# Substitutions in an antibody Fv against a Balneolaceae phosphoribosyltransferase domain-containing protein

A protein surface that mixes hydrophobic side chains, charges and backbone polar groups poses a problem of balance. Covering nonpolar atoms is generally favorable, but stripping water from polar ones is costly unless they find new partners. The target here, a phosphoribosyltransferase domain-containing protein from Balneolaceae, presented such a mixture across helices, strands and loops.

Target sequence: MMILLDSKHMHRTIKRMSYQILEEAGDSSVCLVGINSRGFALAGILKESLDEVMPNPADIYQFREKSDETILFRNPPSESQILVIVDDVIFSGETMFNCFQKIPELFLYQKICVTVLADRGHRKFPILAGIVGLHVPTKLNEHVELLLDGNKPGQLVLIKR

Starting antibody Fv: VH: QVQLVQSGAEVKKPGSSVKVSCKASGGFSGYYVVSWVRQAPGQGLEWMGGIIILVGKPNYAQKFQGRVTITADESSAYMELSSLRSEDTAVYYCATGNLGISPNIFEYWGQGTLVTVSS VL: DIQMTQSPSTLSASVGDRVTITCRASQNIRKFLAWYQQKPGKAPNLLIYKASHLHTGVPSRFSGSGSGTEFTLTISSLQPDDLATYYCQQHAKNVTFGQGTKVEVK

Structure prediction before any mutation:
Amino acid sequence: MMILLDSKHMHRTIKRMSYQILEEAGDSSVCLVGINSRGFALAGILKESLDEVMPNPADIYQFREKSDETILFRNPPSESQILVIVDDVIFSGETMFNCFQKIPELFLYQKICVTVLADRGHRKFPILAGIVGLHVPTKLNEHVELLLDGNKPGQLVLIKR
Amino acid sequence: QVQLVQSGAEVKKPGSSVKVSCKASGGFSGYYVVSWVRQAPGQGLEWMGGIIILVGKPNYAQKFQGRVTITADESSAYMELSSLRSEDTAVYYCATGNLGISPNIFEYWGQGTLVTVSS
Amino acid sequence: DIQMTQSPSTLSASVGDRVTITCRASQNIRKFLAWYQQKPGKAPNLLIYKASHLHTGVPSRFSGSGSGTEFTLTISSLQPDDLATYYCQQHAKNVTFGQGTKVEVK
């Protein structure tokens, strides 16, 4: 197991990613959708950073890939919001594609951003992350994972199998 | 850069339907929105609707709701307009946008397809 | 529906002139306005989006400004190649185009 980002470097990376989200939003508010437990944990830190500087708090929701539950959006989508879909790692893009399938009324957002902490580069689905923490070209026997400390991001690691 | 190639010109009778195709060389990115815009002779541009390629979800302009159907596959998008009238005579363009900029901006355009509706 | 009104409908100017085209929205669209150029017999080309962002490859003599309900496309020094019809387009809620402004070079 190799550490790609320790806690300190990871939090600096997430802070940079939050400024990139701020730039994409402009005058729009932000709607965050975190994928599964790890994407939701990352979205939480992004929300903390965004809320420090934005006039309105970012909305945050969780997409759970292995659940039949529908995401219940508190606010309907509008042109005054950007949608930011957040995951820890993107590889084939399949999980991200499934998330897009479950979000209603995608046309109504001002724009849609895909944000990941790590991009492994082996895409099967036609999805490009617009905001990337770290580009990690991996071999097929390598796995990148965000380790959680409780319900918060801890370290980003590379695991050989 | 995307190159869009549309199907050829068509002559149709009132009451019939037309289906125009739009093909992207190298296929569509899932981040693309393919939209259809028409222009009657000597007139301005009129948006008809679009489709998000990744999930196949269309959005229609209210004026065309019920008459237009927009579909897509990995490399092509299609627009079908039914119950044709003479005022539907126009050049029909397909155009692409990018969800990361806006679903409603048109960066790349096909060459246009003339559809003539006459008795 | 958001209505888009352009002025003037037709404009004649000399090479080198500064040209201004205006576009008014029927309601506040913040900065979500695009400009397109269409030459005779050809498809439109995107010039500007989000009121002032110049699309890749567009000459720097083109600029856009405005927010809310009033928007302007400016050509700082008209060239012969700028003979075209120009359309504004809101991208805040669905899509609506202005009626167009035809620019003729004297």
């Amino acid at each position: 197991m190799m550490i790609l980002l320790d806690s300190k470097h990871m939090h600096r990376t997430i802070k940079r990613m939050s400024y990139q989200i701020l730039e994409e939003a402009g005058d729009s508010s932000v709607c965050l959708v975190g994928i599964n437990s790890r994407g939701f944990a990352l979205a939480g830190i992004l929300k903390e950073s965004l809320d420090e500087v934005m006039p309105n708090p970012a909305d945050i929701y969780q997409f759970r890939e292995k659940s039949d539950e529908t995401i219940l959006f508190r606010n309907p989508p509008s042109e005054s919001q950007i949608l930011v879909i957040v995951d820890d790692v993107i590889f084939s893009g399949e999980t991200m594609f499934n998330c897009f399938q479950k979000i209603p009324e995608l046309f109504l957002y001002q724009k849609i951003c895909v944000t990941v902490l790590a991009d492994r580069g082996h895409r099967k689905f036609p999805i490009l992350a617009g905001i990337v923490g770290l580009h990690v070209p991996t071999k097929l026997n390598e796995h990148v994972e965000l380790l959680l400390d409780g319900n918060k991001p801890g370290q980003l690691v590379l695991i050989k199998r | 850069q995307v190159q869009l190639v549309q199907s050829g010109a068509e002559v149709k009778k009132p009451g019939s339907s037309v289906k125009v195709s739009c093909k992207a060389s190298g296929g569509f990115s899932g981040y693309y929105v393919v939209s259809w815009v028409r222009q009657a002779p000597g007139q301005g541009l009129e948006w008809m609707g679009g489709i998000i390629i990744l999930v196949g979800k269309p959005n229609y302009a209210q004026k065309f709701q019920g008459r237009v159907t927009i579909t897509a596959d990995e490399s092509s998008a299609y627009m079908e307009l039914s119950s044709l009238r003479s005022e539907d005579t126009a050049v029909y363009y397909c155009a692409t946008g990018n969800l990361g900029i806006s679903p409603n901006i048109f960066e790349y355009w096909g060459q246009g397809t003339l559809v003539t509706v006459s008795s | 529906d958001i209505q888009m009104t352009q002025s003037p409908s037709t404009l004649s100017a000399s090479v080198g002139d500064r040209v201004t085209i205006t576009c008014r929205a029927s309601q506040n669209i913040r900065k979500f306005l695009a400009w397109y150029q269409q030459k005779p017999g050809k498809a439109p080309n995107l010039l500007i989006y989000k009121a002032s962002h110049l699309h890749t490859g567009v000459p720097s003599r083109f600029s856009g400004s405005g927010s809310g309900t009033e928007f302007t496309l400016t050509i700082s020094s008209l060239q012969p190649d700028d003979l075209a019809t120009y359309y504004c387009q809101q991208h805040a809620k669905n899509v609506t185009f202005g009626q167009g402004t035809k620019v003729e070079v004297k």

Every structure and outcome described here was computed, and none was measured. Residues are numbered sequentially along each chain rather than by an antibody convention. Each mutant was compared with its parent, the best design at that point.

## Heavy-chain Pro103Leu

The heavy-chain Pro103Leu mutant scored below the starting design, which remained the parent. Leucine would have loosened a backbone constraint in CDR-H3, but neither antibody could be placed reliably on the target, so contacts could not explain the difference.

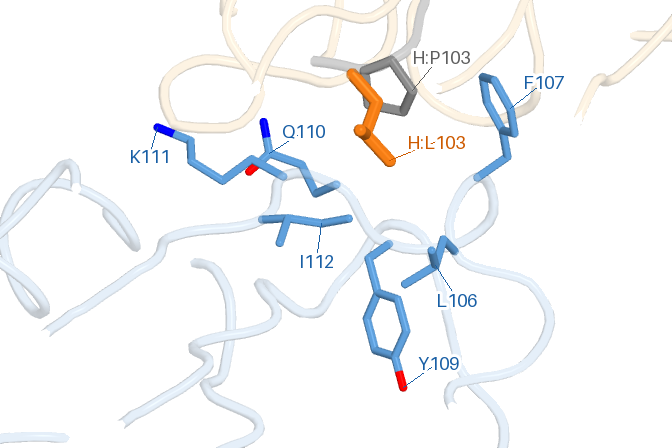
Heavy-chain Pro103Leu is shown near target Leu106, Phe107 and Tyr109 to Ile112, with the old side chain gray, the new one orange and the target residues blue. In every panel, a dashed line is a polar contact in that particular model; the text goes by what most predictions agree on, which may be fewer bonds.

## Heavy-chain Leu99Ile/Asn104Arg

With heavy-chain Leu99Ile/Asn104Arg, the modelled interface improved greatly, and this mutant became the parent. A defined binding arrangement emerged where there had been none. In CDR-H3, Ile99 lay against target Ile112, a strand residue, and their backbones formed a hydrogen bond. Heavy-chain Arg104 rested on target Phe107 and hydrogen-bonded to the backbone of target Phe107 and Tyr109.

The β-branched isoleucine favors an extended backbone, suitable for pairing with a strand, while arginine can reach backbone carbonyls with its guanidinium group. Because the substitutions arrived together, this comparison could not divide the credit.

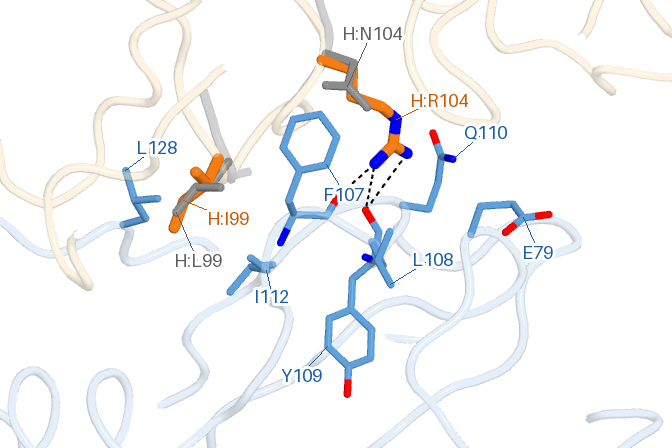
Heavy-chain Leu99Ile/Asn104Arg is shown with target residues including Phe107, Tyr109 and Ile112.

## Heavy-chain Ser102Leu

Heavy-chain Ser102Leu scored far below the parent and was discarded. The CDR-H3 serine had only grazed target Gln110, yet with leucine the complex had no dependable arrangement. A small or polar side chain may have been needed for the loop to fit.

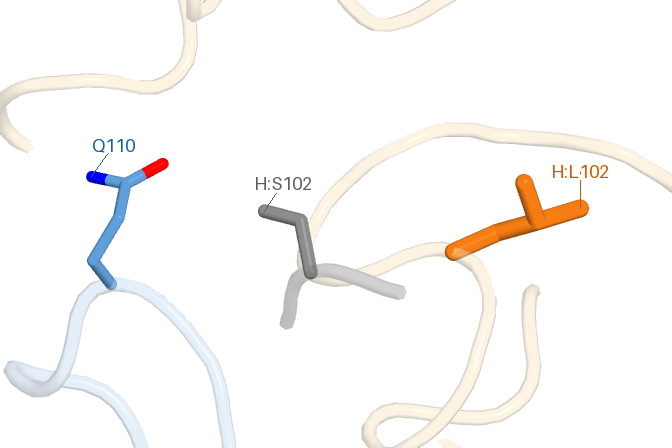
Heavy-chain Ser102Leu is superimposed on the parent's pose beside target Gln110.

## Light-chain Arg30Gln

Light-chain Arg30Gln scored about level with the parent, which was retained. The CDR-L1 arginine had hydrogen-bonded to target Ser28 and to the backbone of target Glu79, whereas glutamine merely brushed target Asp27. Those bonds apparently contributed little, as is common when water can replace a polar partner.

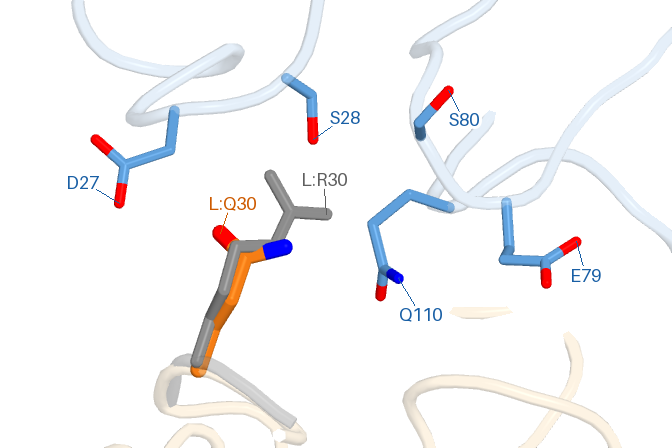
Light-chain Arg30Gln is shown with target Asp27, Ser28, Glu79, Ser80 and Gln110.

## Heavy-chain Gly97Ala

The modelled interface improved with heavy-chain Gly97Ala, and the substitution was carried forward. Neither residue at this CDR-H3 position made a persistent contact with the target, but contacts shifted elsewhere. Heavy-chain Val33 now met target Phe107, and light-chain Phe32 and Ala92 replaced light-chain Lys93 against target Glu79. Light-chain Arg30 lost its hydrogen bonds.

Alanine allows fewer backbone conformations than glycine, so it may have acted indirectly, steadying the loop and adjusting how the antibody sat.

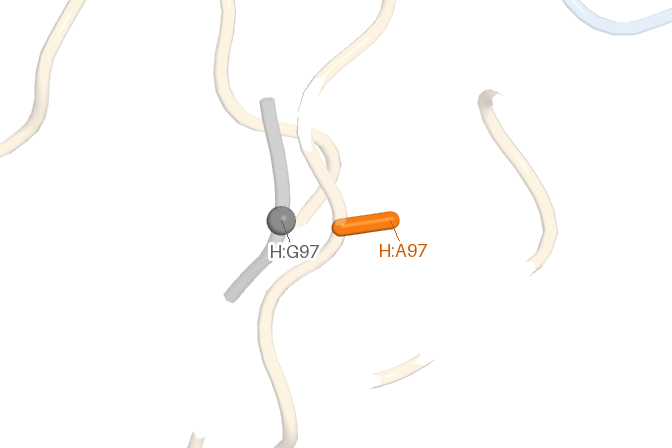
Heavy-chain Gly97Ala is shown with no target residue close enough to be drawn.

## Heavy-chain Gly100Arg

Heavy-chain Gly100Arg caused the modelled interface to deteriorate sharply and was rejected. The CDR-H3 glycine had lightly touched target Glu24, Lys111 and Ile112, while the mutant could not be positioned with confidence. Arginine might have paired with the glutamate, but a lack of room, repulsion from the lysine or a backbone shape requiring glycine could have outweighed that.

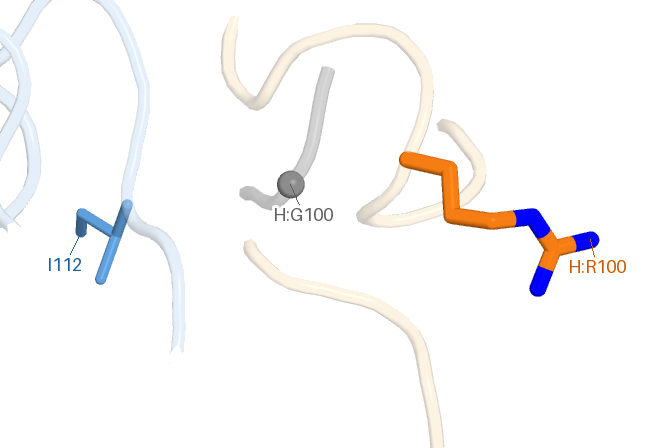
Heavy-chain Gly100Arg is superimposed on the parent's pose beside target Ile112.

## Heavy-chain Tyr31Met/Pro103Tyr

The heavy-chain Tyr31Met/Pro103Tyr mutant scored far below the parent and was dropped. In CDR-H1, Tyr31 had packed against target Ile127 and Leu128 and hydrogen-bonded to the latter's backbone. Heavy-chain Pro103 had lain against target Phe107. No reliable complex remained after the change. Loss of proline's rigidity would also fit the earlier leucine result, but either substitution could have been responsible.

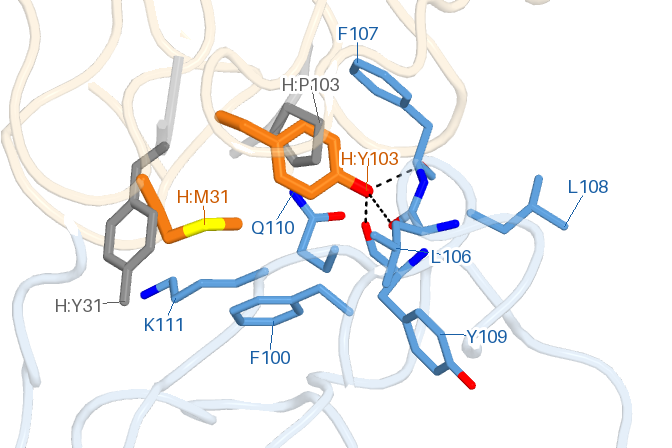
Heavy-chain Tyr31Met/Pro103Tyr is shown with target Phe100 and Leu106 to Lys111.

## Heavy-chain Tyr31Thr/light-chain Phe32Gln

Combining heavy-chain Tyr31Thr with light-chain Phe32Gln made no appreciable difference, and the parent stayed. Threonine gave up the tyrosine's packing and hydrogen bond for glancing contact with target Pro126, Ile127 and Leu128. In CDR-L1, glutamine only skimmed target Gln110, where phenylalanine had pressed against both Gln110 and Glu79.

Heavy-chain Val55 also lost its packing against target Gln101 and Leu106. New hydrogen bonds may have compensated: the backbones of heavy-chain Gly30 and target Pro126 paired, and light-chain Arg30 reached target Ser28 again. In this combination, neither aromatic ring was indispensable.

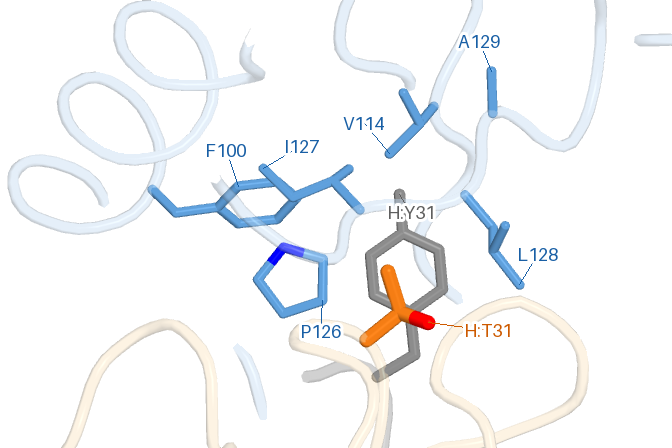
Heavy-chain Tyr31Thr is shown with target residues including Pro126, Ile127 and Leu128.

## Heavy-chain Val55Thr

With heavy-chain Val55Thr the modelled interface deteriorated, so valine was kept. This CDR-H2 valine had nestled against target Phe100, Gln101 and Leu106. Threonine no longer packed against the leucine, and light-chain Phe32 and Ala92 lost their packing against target Glu79. Since threonine resembles valine in shape, the likely cost was placing a hydroxyl in a largely nonpolar patch.

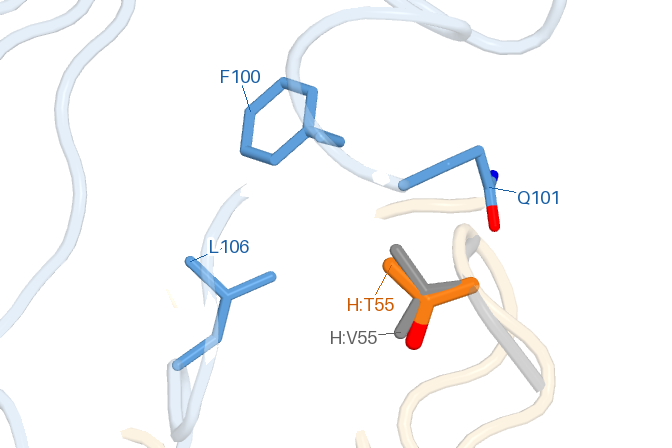
Heavy-chain Val55Thr is shown with target Phe100, Gln101 and Leu106.

## Heavy-chain Asn59Asp

Heavy-chain Asn59Asp scored below the parent and was not adopted. Both side chains lay against target Phe107 from CDR-H2, and elsewhere light-chain Lys93 replaced light-chain Ala92 against target Glu79. These contacts did little to explain the loss. A negative charge may have been unfavorable beside the aromatic ring and near target Glu105.

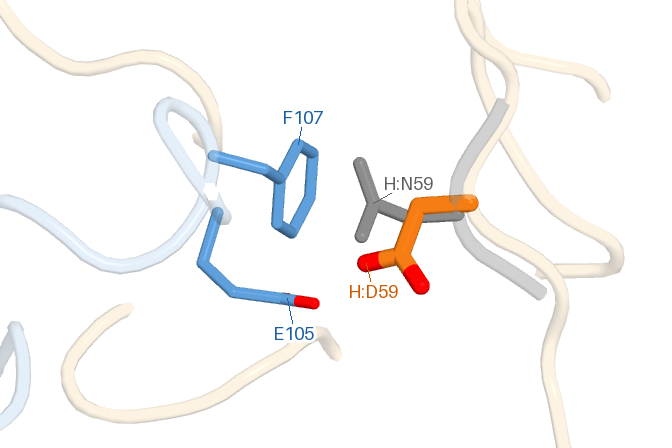
Heavy-chain Asn59Asp is shown with target Glu105 and Phe107.

## Heavy-chain Arg104Thr

A large deterioration of the modelled interface followed heavy-chain Arg104Thr, and the parent stood. Arginine had covered target Phe107 while bonding to the backbone there and at target Tyr109. With threonine, no convincing complex formed, presumably because its side chain was too short to do the same work.

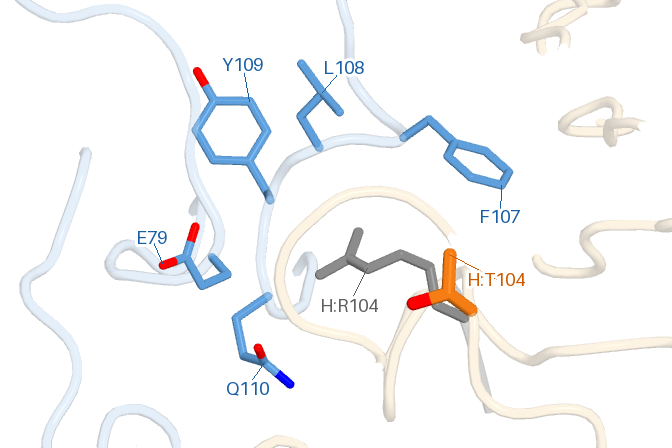
Heavy-chain Arg104Thr is shown with target Glu79 and Phe107 to Gln110.

## Light-chain Val95Phe

Light-chain Val95Phe scored far below the parent and was set aside. The CDR-L3 valine had scarcely reached target Phe107, whereas phenylalanine packed directly against it. However, heavy-chain Trp47 and Arg104 lost their packing against that same ring, as did heavy-chain Val55 against target Gln101. The added bulk seems to have displaced more useful neighbors from an already well-occupied site.

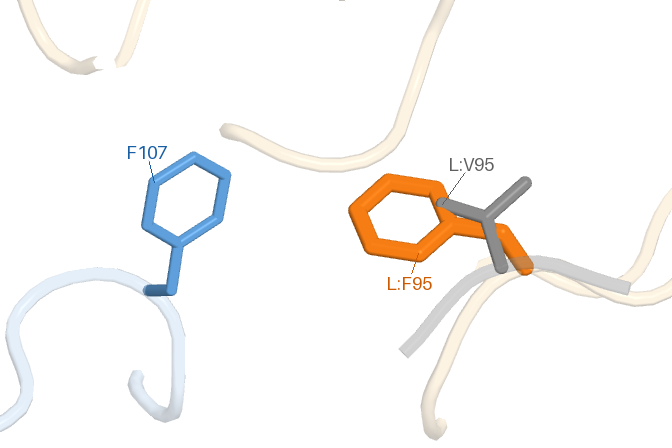
Light-chain Val95Phe is shown with target Phe107.

## Heavy-chain Arg104Tyr

The heavy-chain Arg104Tyr mutant fell far below the parent and was rejected. Arginine's contacts with target Phe107 and Tyr109 gave way to an uncertain placement of the whole antibody. Tyrosine offered a ring and a hydroxyl, but these apparently could not replace a flexible, charged side chain rich in hydrogen-bond donors.

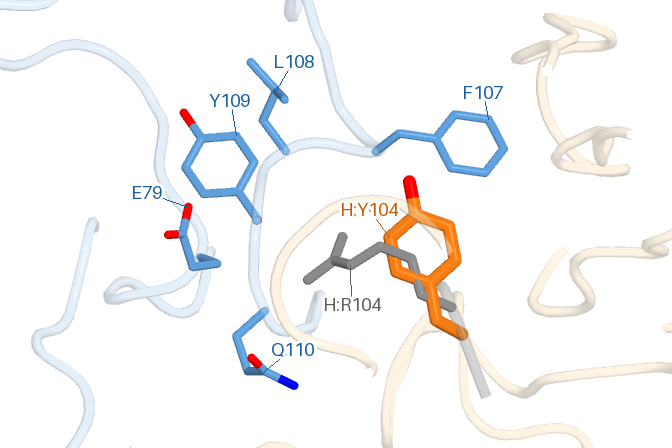
Heavy-chain Arg104Tyr is shown with target Glu79 and Phe107 to Gln110.

## Light-chain Arg30Tyr

The modelled interface deteriorated with light-chain Arg30Tyr, leaving the parent in place. In this parent the arginine made only faint contact with target Asp27, Ser28 and Ser80. Tyrosine made no lasting contact, and light-chain Ala92 lost its packing against target Glu79. Given the earlier tolerance of glutamine, these polar, acidic loops may have suited a flexible polar side chain better than a ring, without requiring a positive charge.

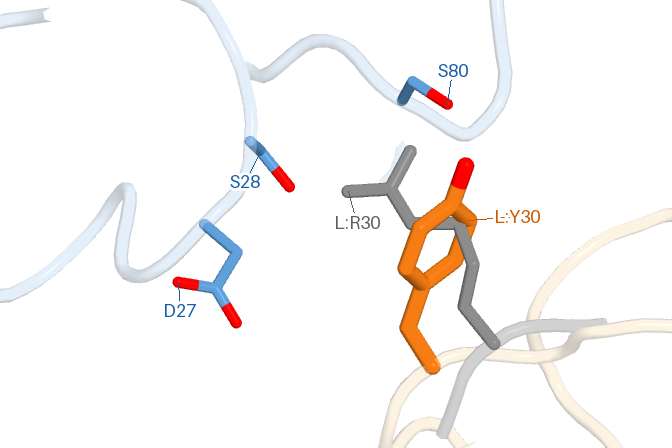
Light-chain Arg30Tyr is shown with target Asp27, Ser28 and Ser80.

## Heavy-chain Arg104Ile

Heavy-chain Arg104Ile scored far below the parent, and arginine was retained. The mutant had no well-defined position on the target. An isoleucine side chain could offer nonpolar surface to target Phe107 but no hydrogen bonds to the nearby backbone. Together with the threonine and tyrosine results, this suggested that the position depended on arginine's combination of reach and hydrogen bonding.

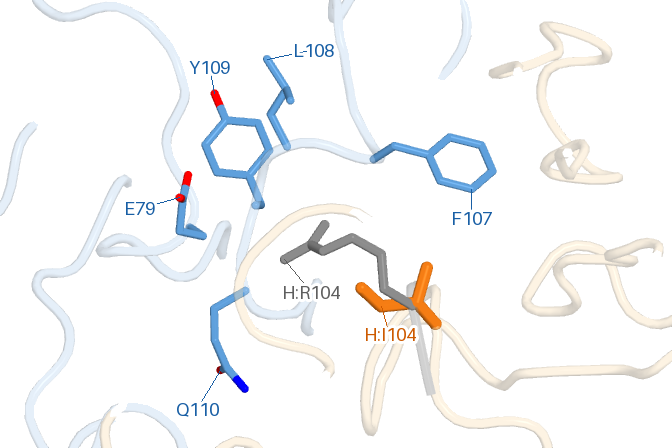
Heavy-chain Arg104Ile is shown with target Glu79 and Phe107 to Gln110.

## Heavy-chain Tyr31Arg/Ser102Tyr

With heavy-chain Tyr31Arg/Ser102Tyr the modelled interface deteriorated severely, and neither substitution was kept. Arginine only grazed target Leu128, giving up the original tyrosine's packing and hydrogen bond. The new CDR-H3 tyrosine leaned on target Lys111, where serine had lightly touched Gln110 and Lys111. Light-chain Phe32 and Ala92 no longer packed against target Glu79. Excess bulk at heavy-chain position 102 would agree with the leucine result, although the effects of the two substitutions were not separated.

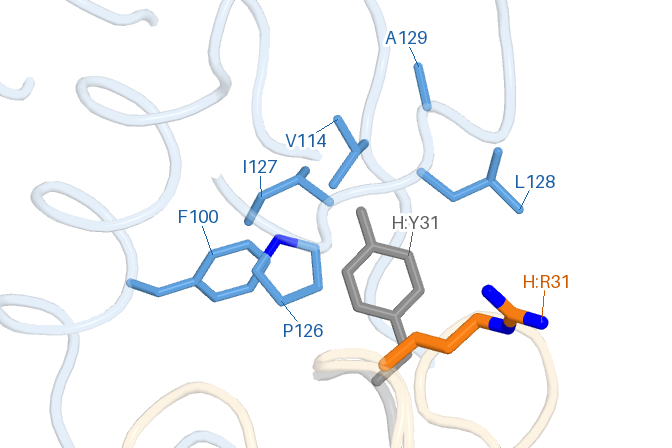
Heavy-chain Tyr31Arg is shown with target residues including Pro126, Ile127 and Leu128.

## Heavy-chain Lys57Arg

Heavy-chain Lys57Arg scored above the parent and was adopted. The CDR-H2 lysine had hydrogen-bonded to the backbone of target Gln101, and arginine extended this bonding to the backbone of target Phe100 and Ile103. The charge was unchanged, so the gain plausibly came from the broad guanidinium group spanning neighboring carbonyls at the end of a helix.

Elsewhere, the backbone of light-chain Ala92 gained a hydrogen bond to target Gln110, and light-chain Lys93 replaced light-chain Phe32 and Ala92 against target Glu79.

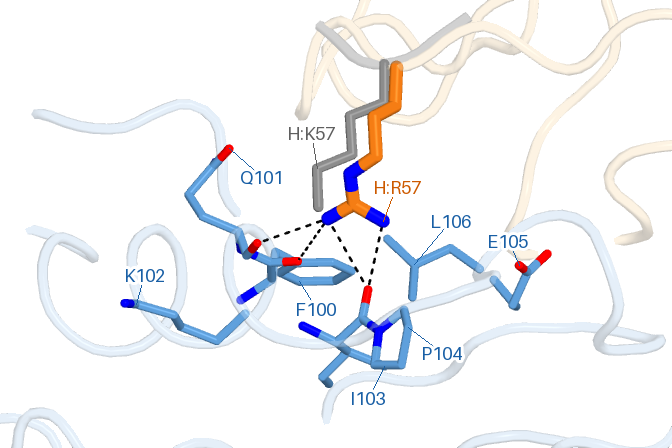
Heavy-chain Lys57Arg is shown with target residues Phe100 to Leu106.

## The resulting design

The best design carried heavy-chain Lys57Arg/Gly97Ala/Leu99Ile/Asn104Arg with an unchanged light chain. It scored far above the starting antibody, and its interface was predicted with confidence.

Final sequence: VH: QVQLVQSGAEVKKPGSSVKVSCKASGGFSGYYVVSWVRQAPGQGLEWMGGIIILVGRPNYAQKFQGRVTITADESSAYMELSSLRSEDTAVYYCATANIGISPRIFEYWGQGTLVTVSS VL: DIQMTQSPSTLSASVGDRVTITCRASQNIRKFLAWYQQKPGKAPNLLIYKASHLHTGVPSRFSGSGSGTEFTLTISSLQPDDLATYYCQQHAKNVTFGQGTKVEVK

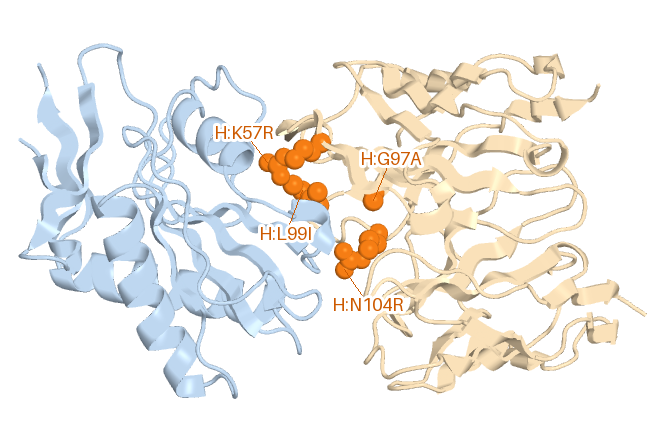
The whole final complex is shown with the target pale blue, the antibody pale orange and the side chains that differ from the start as orange spheres.

## What the predictions favored

The predictions favored hydrophobic packing combined with hydrogen bonds to the target's backbone, mostly supplied by the heavy chain. Target Phe107 was surrounded by heavy-chain Val33, Trp47, Ile52, Asn59, Pro103 and Arg104. Heavy-chain Leu54, Val55 and Ile99 covered the nonpolar surface around target Phe100, with Ile99 also pairing with the strand at target Ile112.

In the heavy chain, the clearest preference was for arginine at 104, and arginine also surpassed lysine at 57. Both bonded to the target's backbone. Position 55 favored nonpolar valine over threonine, and 59 favored a neutral amide over an acid. CDR-H3 fared best with compact residues at the other positions tested: Ala97, Gly100, Ser102 and Pro103.

Heavy-chain position 31 and light-chain position 32 tolerated a joint change to threonine and glutamine, and light-chain position 30 accepted glutamine, though tyrosine scored lower. The predictions argued most strongly against replacing heavy-chain Arg104 and against adding bulk at heavy-chain positions 100 and 102 or light-chain position 95, even where a larger side chain made a new contact of its own.